The target was a DUF2249 domain-containing protein from Terasakiella, possibly a single domain of it: MTIKANNNYPCDGKIPEGWDLPELKDRVEIKDNCVFADLTGLSAPTPMVGTLKILEQLSTEQHFEGLYPHSPIQLFPHLNENGWSWEVLEKTPKGVTLKIFKESKTA

The starting binder was a nanobody (VHH): QVQLQESGGGLVQAGGSLRLSCKASGITVSRNYMTWYRQAPGKERELVALIMRDGKTNTVDSVKGRFTISRDNVQNTVYLEMNNLKPEDTAVYYCNAFSIGGGGDYWGQGTQVTVSS

Structure prediction before any mutation:
């Protein structure tokens, strides 16, 4: 499956070996420091579980971009609890693209 | 060493009930996201249910109203109560624990549930 970001920065790589995300098969792309997942078409709680598992595996240089069918408001308390920041990159009739990242502790 | 051990699987007639248990050691179930997954023959492993650290739960639509996830923090055990079982619920059921912030992602070995018509 090919998924392109709707901006000038495509994340079109493949899932690295060792990521055991069966509920997100064929939905995750990794390029450079961007991990992208198209979570449209999935029902609760799968998008949230998938997001949290991806975040567990990110390096400090990586960020996650998720395309959600609706604003994932149930996710936000879990992000706050674990020190993740987020910003909305895009809202369209298709869904909401959310960038999730962790600010450096050295600052 | 973290270990998750599922039990309670077996053969049951359609319409019947089973309760699966997942005994954890090396982690505390109330400090992790605890989930049940299942894998039917020839299919990908799929999420079934989630219990969060604060005790809130979710189930996927295909089992909503029939399956309930719960936990016992004293026994350090997570349960999946399965009611009104159908042949399509036949699968190996896996317990999974994960956390955010480097706690890991752990799996049990699975327990077989077979629902006969």
């Amino acid at each position: 499956m090919t998924i392109k970001a709707n901006n000038n920065y495509p994340c079109d790589g493949k899932i690295p070996e060792g990521w055991d995300l069966p509920e997100l098969k064929d939905r995750v792309e990794i390029k450079d420091n961007c991990v992208f997942a198209d979570l449209t078409g999935l029902s609760a709680p799968t998008p949230m579980v998938g997001t949290l598992k991806i975040l567990e595996q990110l390096s400090t240089e990586q960020h996650f971009e998720g395309l959600y069918p609706h604003s994932p408001i149930q996710l936000f308390p879990h992000l706050n609890e674990n020190g993740w920041s987020w910003e909305v990159l895009e809202k369209t009739p298709k869904g909401v693209t959310l960038k999730i990242f962790k600010e450096s502790k050295t600052a | 060493q973290v270990q998750l051990q599922e039990s309670g699987g077996g053969l049951v007639q359609a319409g019947g009930s089973l309760r699966l248990s997942c005994k954890a050691s090396g982690i505390t179930v109330s400090r992790n996201y605890m989930t049940w997954y299942r894998q039917a023959p020839g299919k990908e492993r799929e999420l079934v249910a989630l219990i969060m650290r604060d005790g809130k739960t979710n189930t996927v639509d295909s089992v909503k109203g029939r399956f309930t996830i719960s936990r016992d923090n004293v026994q350090n055990t997570v349960y999946l109560e399965m009611n009104n079982l159908k042949p399509e619920d036949t699968a190996v059921y896996y317990c999974n624990a994960f956390s955010i912030g480097g706690g890991g992602d752990y799996w049990g070995q699975g327990t077989q549930v077979t629902v006969s018509s």

The site centered on the target's helical residues Met48, Val49, Leu52 and His78, with Pro45 in an adjoining loop and Lys53 and Glu56 adding charge. The binder laid Tyr33, Leu47, Leu50, Met52, Phe98 and Ile100 over this largely nonpolar surface, while four CDR3 glycines offered backbone hydrogen bonds to the target's Glu56. Residues are numbered sequentially along each chain, without an antibody scheme.

All structures and binding effects here are model predictions, and experiments might show otherwise. Each candidate was made from, and compared with, the best design so far, called the template.

The first candidate carried Asn58→Asp in CDR2, and predicted affinity increased. Both side chains packed against the target's Pro45. Elsewhere, the binder's Asp61 gained a hydrogen bond to the target's Ser43, while its Gly104 lost one to Glu56. Since the two side chains have nearly the same shape, the added charge or a small shift in pose may have been responsible. Asp58 entered the template.

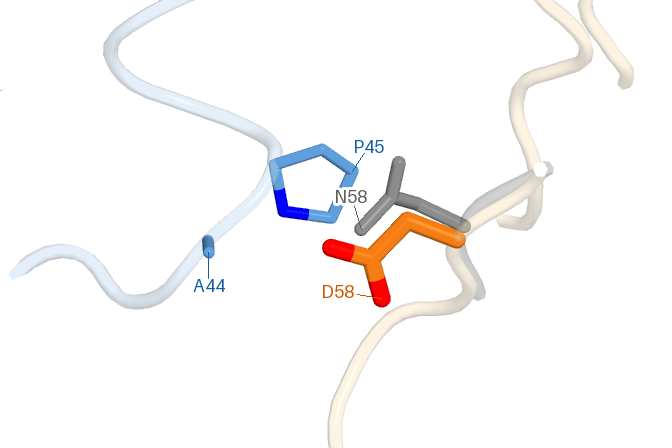
Asn58→Asp beside the target's Ala44 and Pro45, with the old side chain in gray, the new one in orange and target residues in blue. Only one of the repeated predictions is pictured each time, with dashes for its possible hydrogen bonds; the text goes by what most predictions agree on, which may be fewer bonds.

Gly104→Arg, in CDR3, left predicted affinity essentially unchanged. The glycine had no steady contact, whereas arginine hydrogen-bonded to the target's Glu56, though only through its backbone. The binder's Arg45 also gained a salt bridge to the target's Asp20. These additions brought no net benefit, and the glycine stayed.

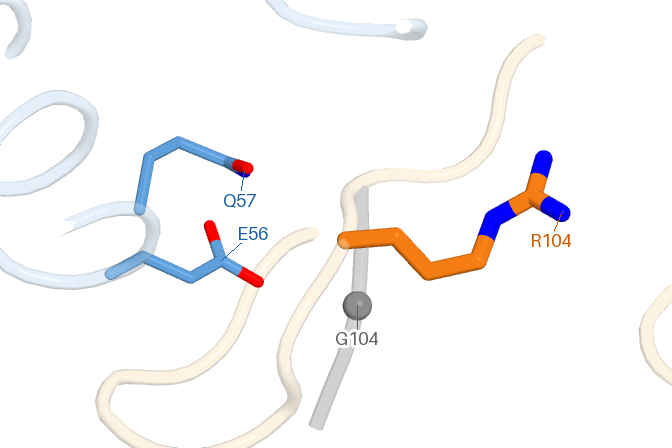
Gly104→Arg near the target's Glu56 and Gln57, with the old binder laid onto the new pose.

The CDR2 mutation Arg53→Thr was favored by the calculation. Arginine had formed a salt bridge with the target's Glu81; threonine merely grazed the target's His78. The binder's Ile100 and Gly104 gained backbone hydrogen bonds to the target's Trp84 and Glu56, respectively, although Tyr37, Leu47 and Phe98 each gave up a target contact and Asp105 came close to the like-charged Glu56. An exposed salt bridge is often worth little, and removing the long side chain may have let the binder settle differently. Thr53 was carried forward.

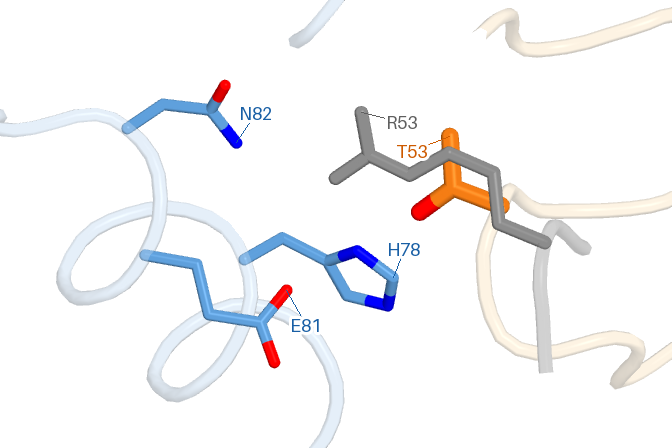
Arg53→Thr with the target's His78, Glu81 and Asn82.

With Thr53→Asp at the same position, predicted affinity decreased. Threonine's light touch on the target's His78 gave way to a carboxylate near the target's Glu81, a likely source of repulsion. The binder's Tyr37 regained a hydrogen bond to the target's Lys53, but Ile100 lost its packing on Leu55 and its bond to Trp84. The neutral threonine was retained.

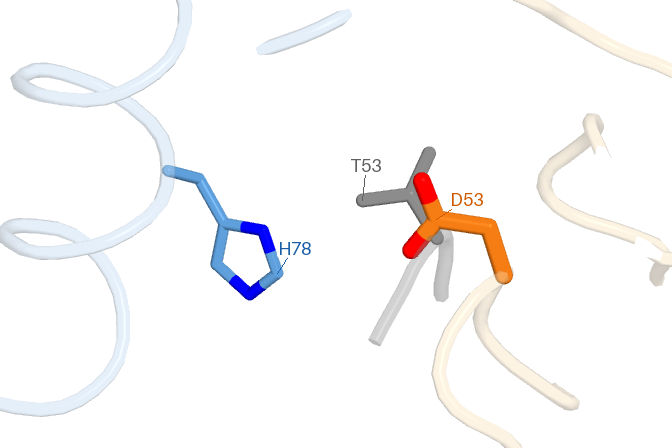
Thr53→Asp beside the target's His78.

The calculation disfavored Asp58→Gln. The longer side chain kept the contact with the target's Pro45, added packing on Ala44 and hydrogen-bonded to Gln74. Across the interface, however, the binder's Ile100 left the target's Leu55, and Gly104 lost its bond to Glu56. The richer local contacts apparently did not repay the loss of charge or the disturbance to CDR3, and Asp58 remained.

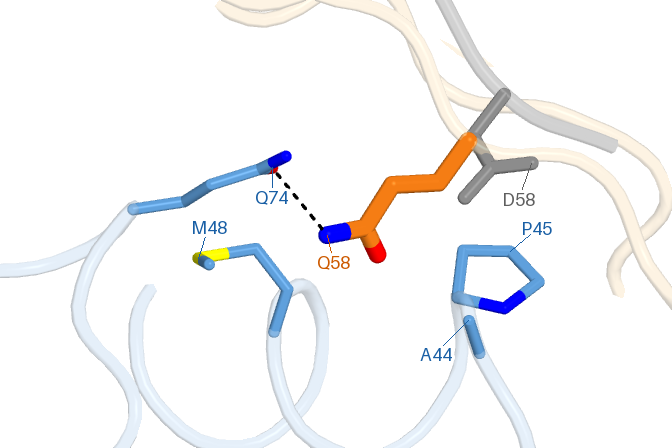
Asp58→Gln among the target's Ala44, Pro45, Met48 and Gln74.

Predicted affinity increased with Gly101→Asp in CDR3. Old and new residues alike only brushed the target's Asn82, and the binder's Gly104 lost its backbone bond to Glu56, so the contacts did not explain the gain. Replacing a glycine may have steadied the loop. Asp101 joined the template.

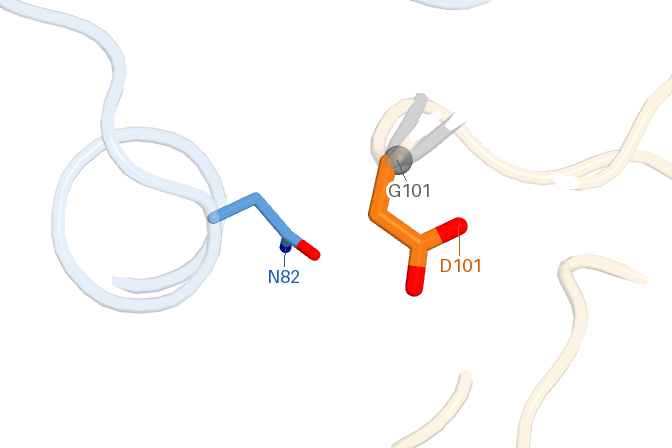
Gly101→Asp next to the target's Asn82.

Thr28→Ile, in CDR1, made no appreciable difference to the calculation. Neither residue held a steady contact with the target, so the added nonpolar surface had nothing to cover. The binder's Leu50 slipped off the target's Pro45 without evident cost, and the mutation was set aside.

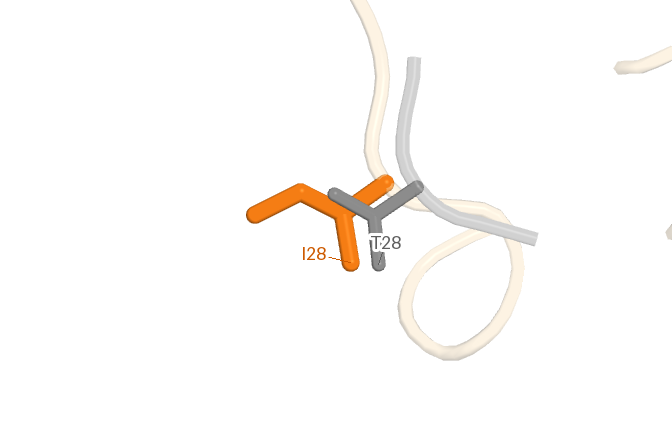
Thr28→Ile, with no target residue close enough to be drawn.

Tyr33→Gln, also in CDR1, was strongly disfavored by the calculation. The tyrosine had packed against the target's Leu52 and His78 and hydrogen-bonded to that histidine. With glutamine, no reliable binding arrangement emerged. A flexible amide can form hydrogen bonds, but it probably could not replace the broad face of the ring. The template kept its tyrosine.

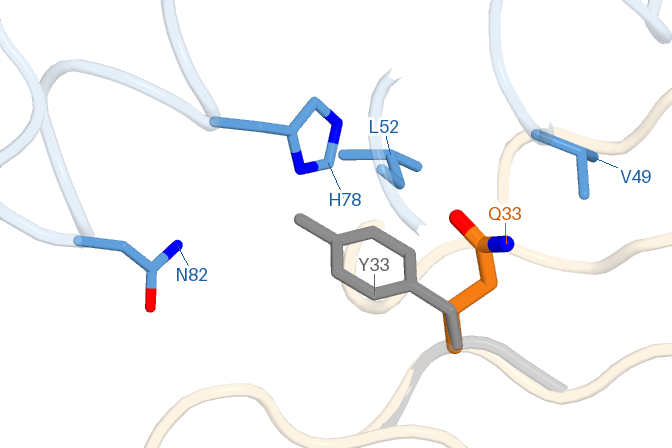
Tyr33→Gln laid onto the earlier design's pose, with the target's Val49, Leu52, His78 and Asn82.

One candidate combined Tyr33→Thr with the CDR2 mutations Leu50→Asn and Thr59→Ser, and predicted affinity decreased sharply. Besides the tyrosine's contacts, the template had Leu50 resting on the target's Pro45 and Val49, and Thr59 skimming Ala44 and Pro45. The candidate could not be placed with confidence and was dropped. Making two packing residues small and polar plausibly stripped the nonpolar patch of its cover, though no one mutation could be blamed.

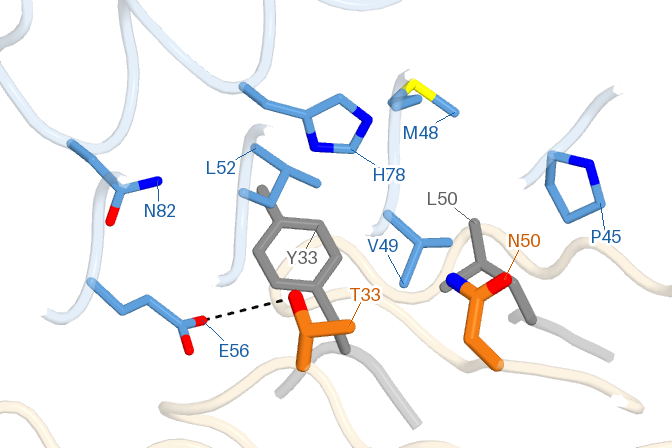
Tyr33→Thr and Leu50→Asn facing the target's Pro45, Met48, Val49, Leu52, His78 and Asn82.

Tyr33→His, Leu50→Phe and Ile100→Glu together also caused a large decrease in predicted affinity. His33 still packed on the target's Leu52 but lost His78, while Phe50 extended the leucine's coverage to Met48 and Leu52. Ile100 had packed against the target's Leu52, Leu55, Asn82 and Trp84; glutamate abandoned all four to pack on and hydrogen-bond with His78. A charge is poorly suited to that largely nonpolar niche, but its effect could not be separated from the others. None was kept.

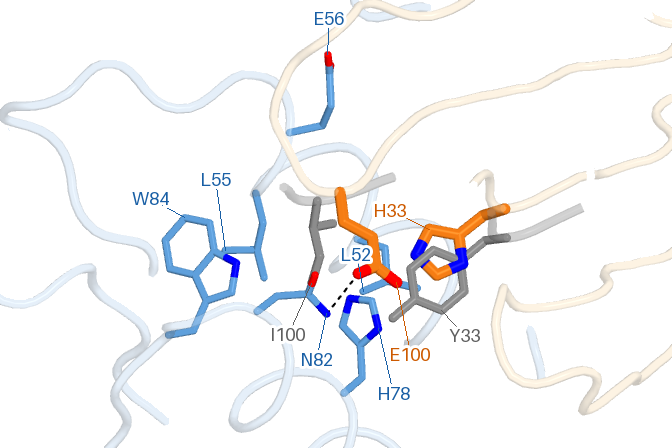
Ile100→Glu and Tyr33→His with the target's Leu52, Leu55, Glu56, His78, Asn82 and Trp84.

The combination of Tyr33→Asn, Asp54→Ser and Asp101→Leu was heavily disfavored by the calculation. In the template, both Tyr33 and the CDR2 residue Asp54 had packed on the target's His78, while Asp101 lay lightly against Asn82. The modelled pose became uncertain, so new contacts could not be assigned. Losing the tyrosine might have sufficed, given the glutamine result, but the other mutations may have contributed. The template stood.

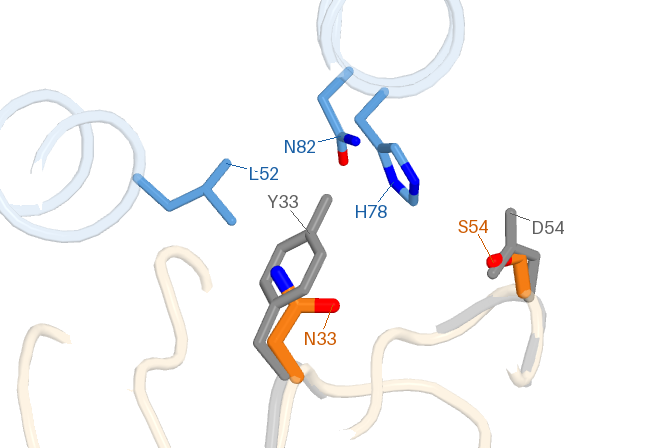
Tyr33→Asn and Asp54→Ser laid onto the earlier design's pose, near the target's Leu52, His78 and Asn82.

Predicted affinity held about level with Ser99→Thr in CDR3. Either residue made only glancing contact with the target's Glu56, and the binder's Leu50 lost its packing on Pro45. The extra methyl group seemed to find no partner, and the mutation was not adopted on its own.

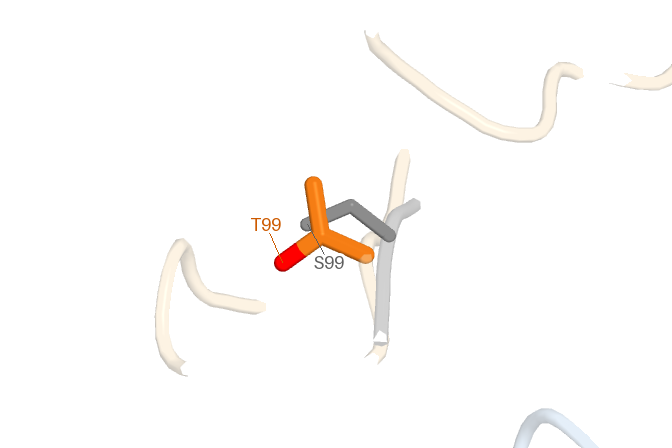
Ser99→Thr, with no target residue near enough to be shown.

Gly104→Val produced a steep decrease in predicted affinity. Valine made a backbone hydrogen bond to the target's Glu56, which the glycine now scarcely reached, but the binder's Ile100 lost both its packing and its backbone bond with the target's Trp84. Because arginine had been tolerated here in an earlier template, size alone was an unlikely cause. Valine's branching next to the backbone may have constrained the loop, and Gly104 was retained.

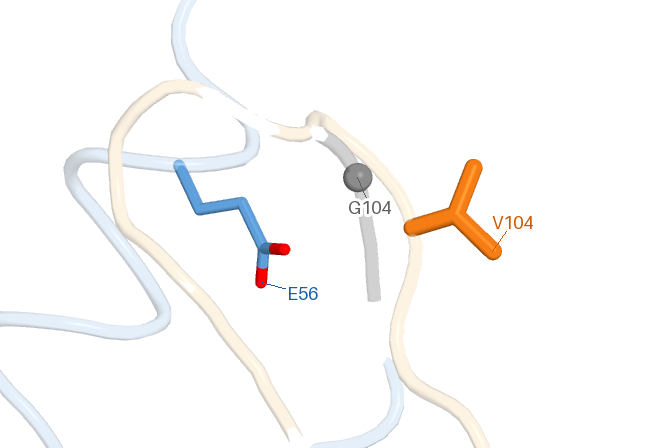
Gly104→Val beside the target's Glu56.

The calculation strongly disfavored Tyr33→Met. Methionine packed on the target's Val49 instead of Leu52 and His78, and the hydrogen bond disappeared. The binder's Leu50 lost Val49, and Ile100 lost its contact with Leu55 and its bond to Trp84. Nonpolar character was evidently not enough, suggesting that the ring also helped position the surrounding interface. Tyr33 stayed.

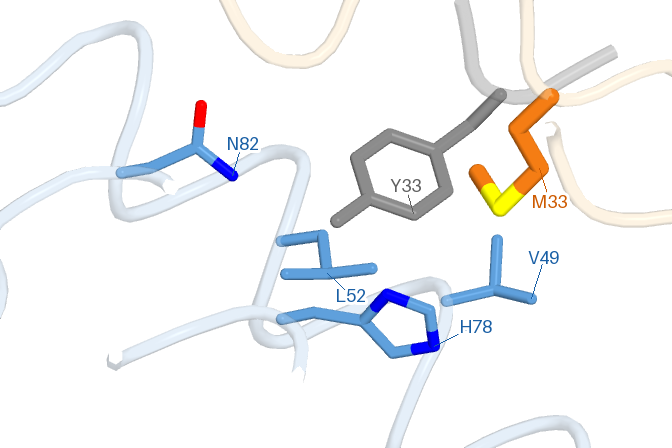
Tyr33→Met with the target's Val49, Leu52, His78 and Asn82.

When the CDR2 mutations Lys56→Asn and Thr57→Ser accompanied Ser99→Thr, predicted affinity increased. Binder positions 56 and 57 had no steady target contact before or after, and position 99 still only grazed the target's Glu56, leaving the gain unexplained by contacts. Since Ser99→Thr alone had been neutral, the CDR2 pair probably mattered, perhaps through loop shape or overall charge. All three passed into the template.

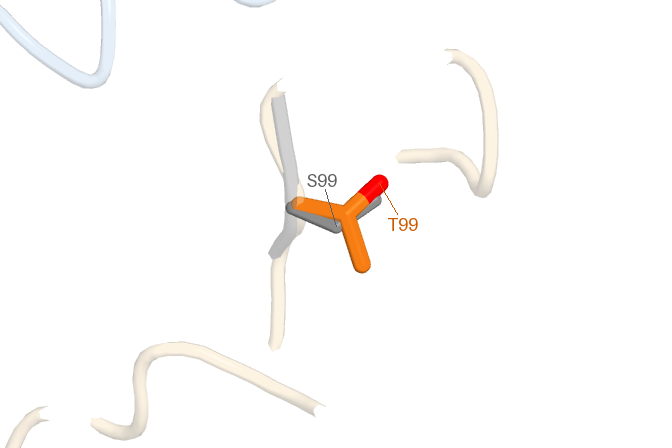
Ser99→Thr, one of the candidate's three mutations, with no target residue close enough to be drawn.

Tyr33→Phe, Asp58→Tyr and Ile100→Leu were jointly disfavored by the calculation. Phe33 preserved the packing on the target's Leu52 and His78 but had no hydroxyl for the hydrogen bond. Tyr58 added the target's Met48 to the Pro45 contact. Leu100 kept the target's Leu52, Leu55 and Asn82 but lost Trp84, and the binder's Arg45 lost a salt bridge to Asp20. The decrease was milder than with the other replacements of Tyr33, consistent with a benefit from the six-membered ring, although the three effects were not separable. The candidate was not kept.

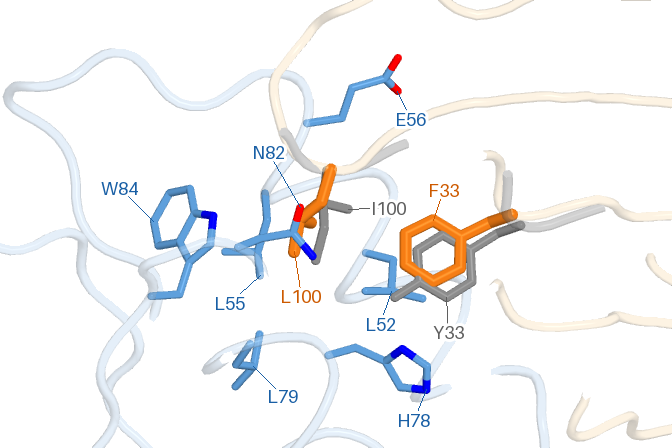
Ile100→Leu and Tyr33→Phe with the target's Leu52, Leu55, Glu56, His78, Asn82 and Trp84.

The best design overall carried Arg53→Thr, Lys56→Asn, Thr57→Ser, Asn58→Asp, Ser99→Thr and Gly101→Asp. Its interface was modelled with confidence, and its predicted affinity was far above that of the starting binder: QVQLQESGGGLVQAGGSLRLSCKASGITVSRNYMTWYRQAPGKERELVALIMTDGNSDTVDSVKGRFTISRDNVQNTVYLEMNNLKPEDTAVYYCNAFTIDGGGDYWGQGTQVTVSS

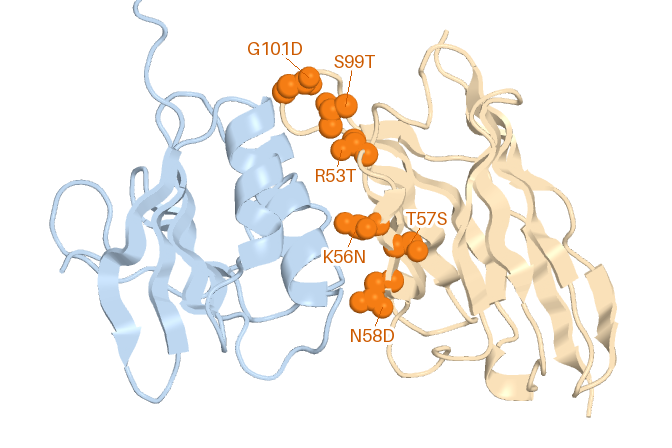
The final complex, with the target in pale blue, the binder in pale orange and the side chains that differ from the start as orange spheres.

Against this target, the predictions favor a well-shaped nonpolar center with polar contacts around it. The clearest preference is for tyrosine at binder position 33, packing on the target's Leu52 and His78 and hydrogen-bonding to the histidine. The best design also fits Ile100 against the target's Leu52, Leu55, Asn82 and Trp84, and covers Pro45, Met48, Val49 and Leu52 with Leu47, Leu50, Met52 and Phe98, though these were not tested individually. Around them, the binder's Asp54 bonds to the target's His78, Asn96 and Asp105 engage Lys53, and the framework residues Tyr37, Arg45 and Asp61 meet Glu23, Asp20 and Ser43, respectively.

At the rim, the predictions favor a small neutral residue at binder position 53 and aspartate at 58 and 101. They argue against replacing Tyr33, placing an acid near the target's Glu81 or putting valine at 104. New local contacts deserve caution when they come at the expense of Ile100's hold on the target's Leu55 and Trp84.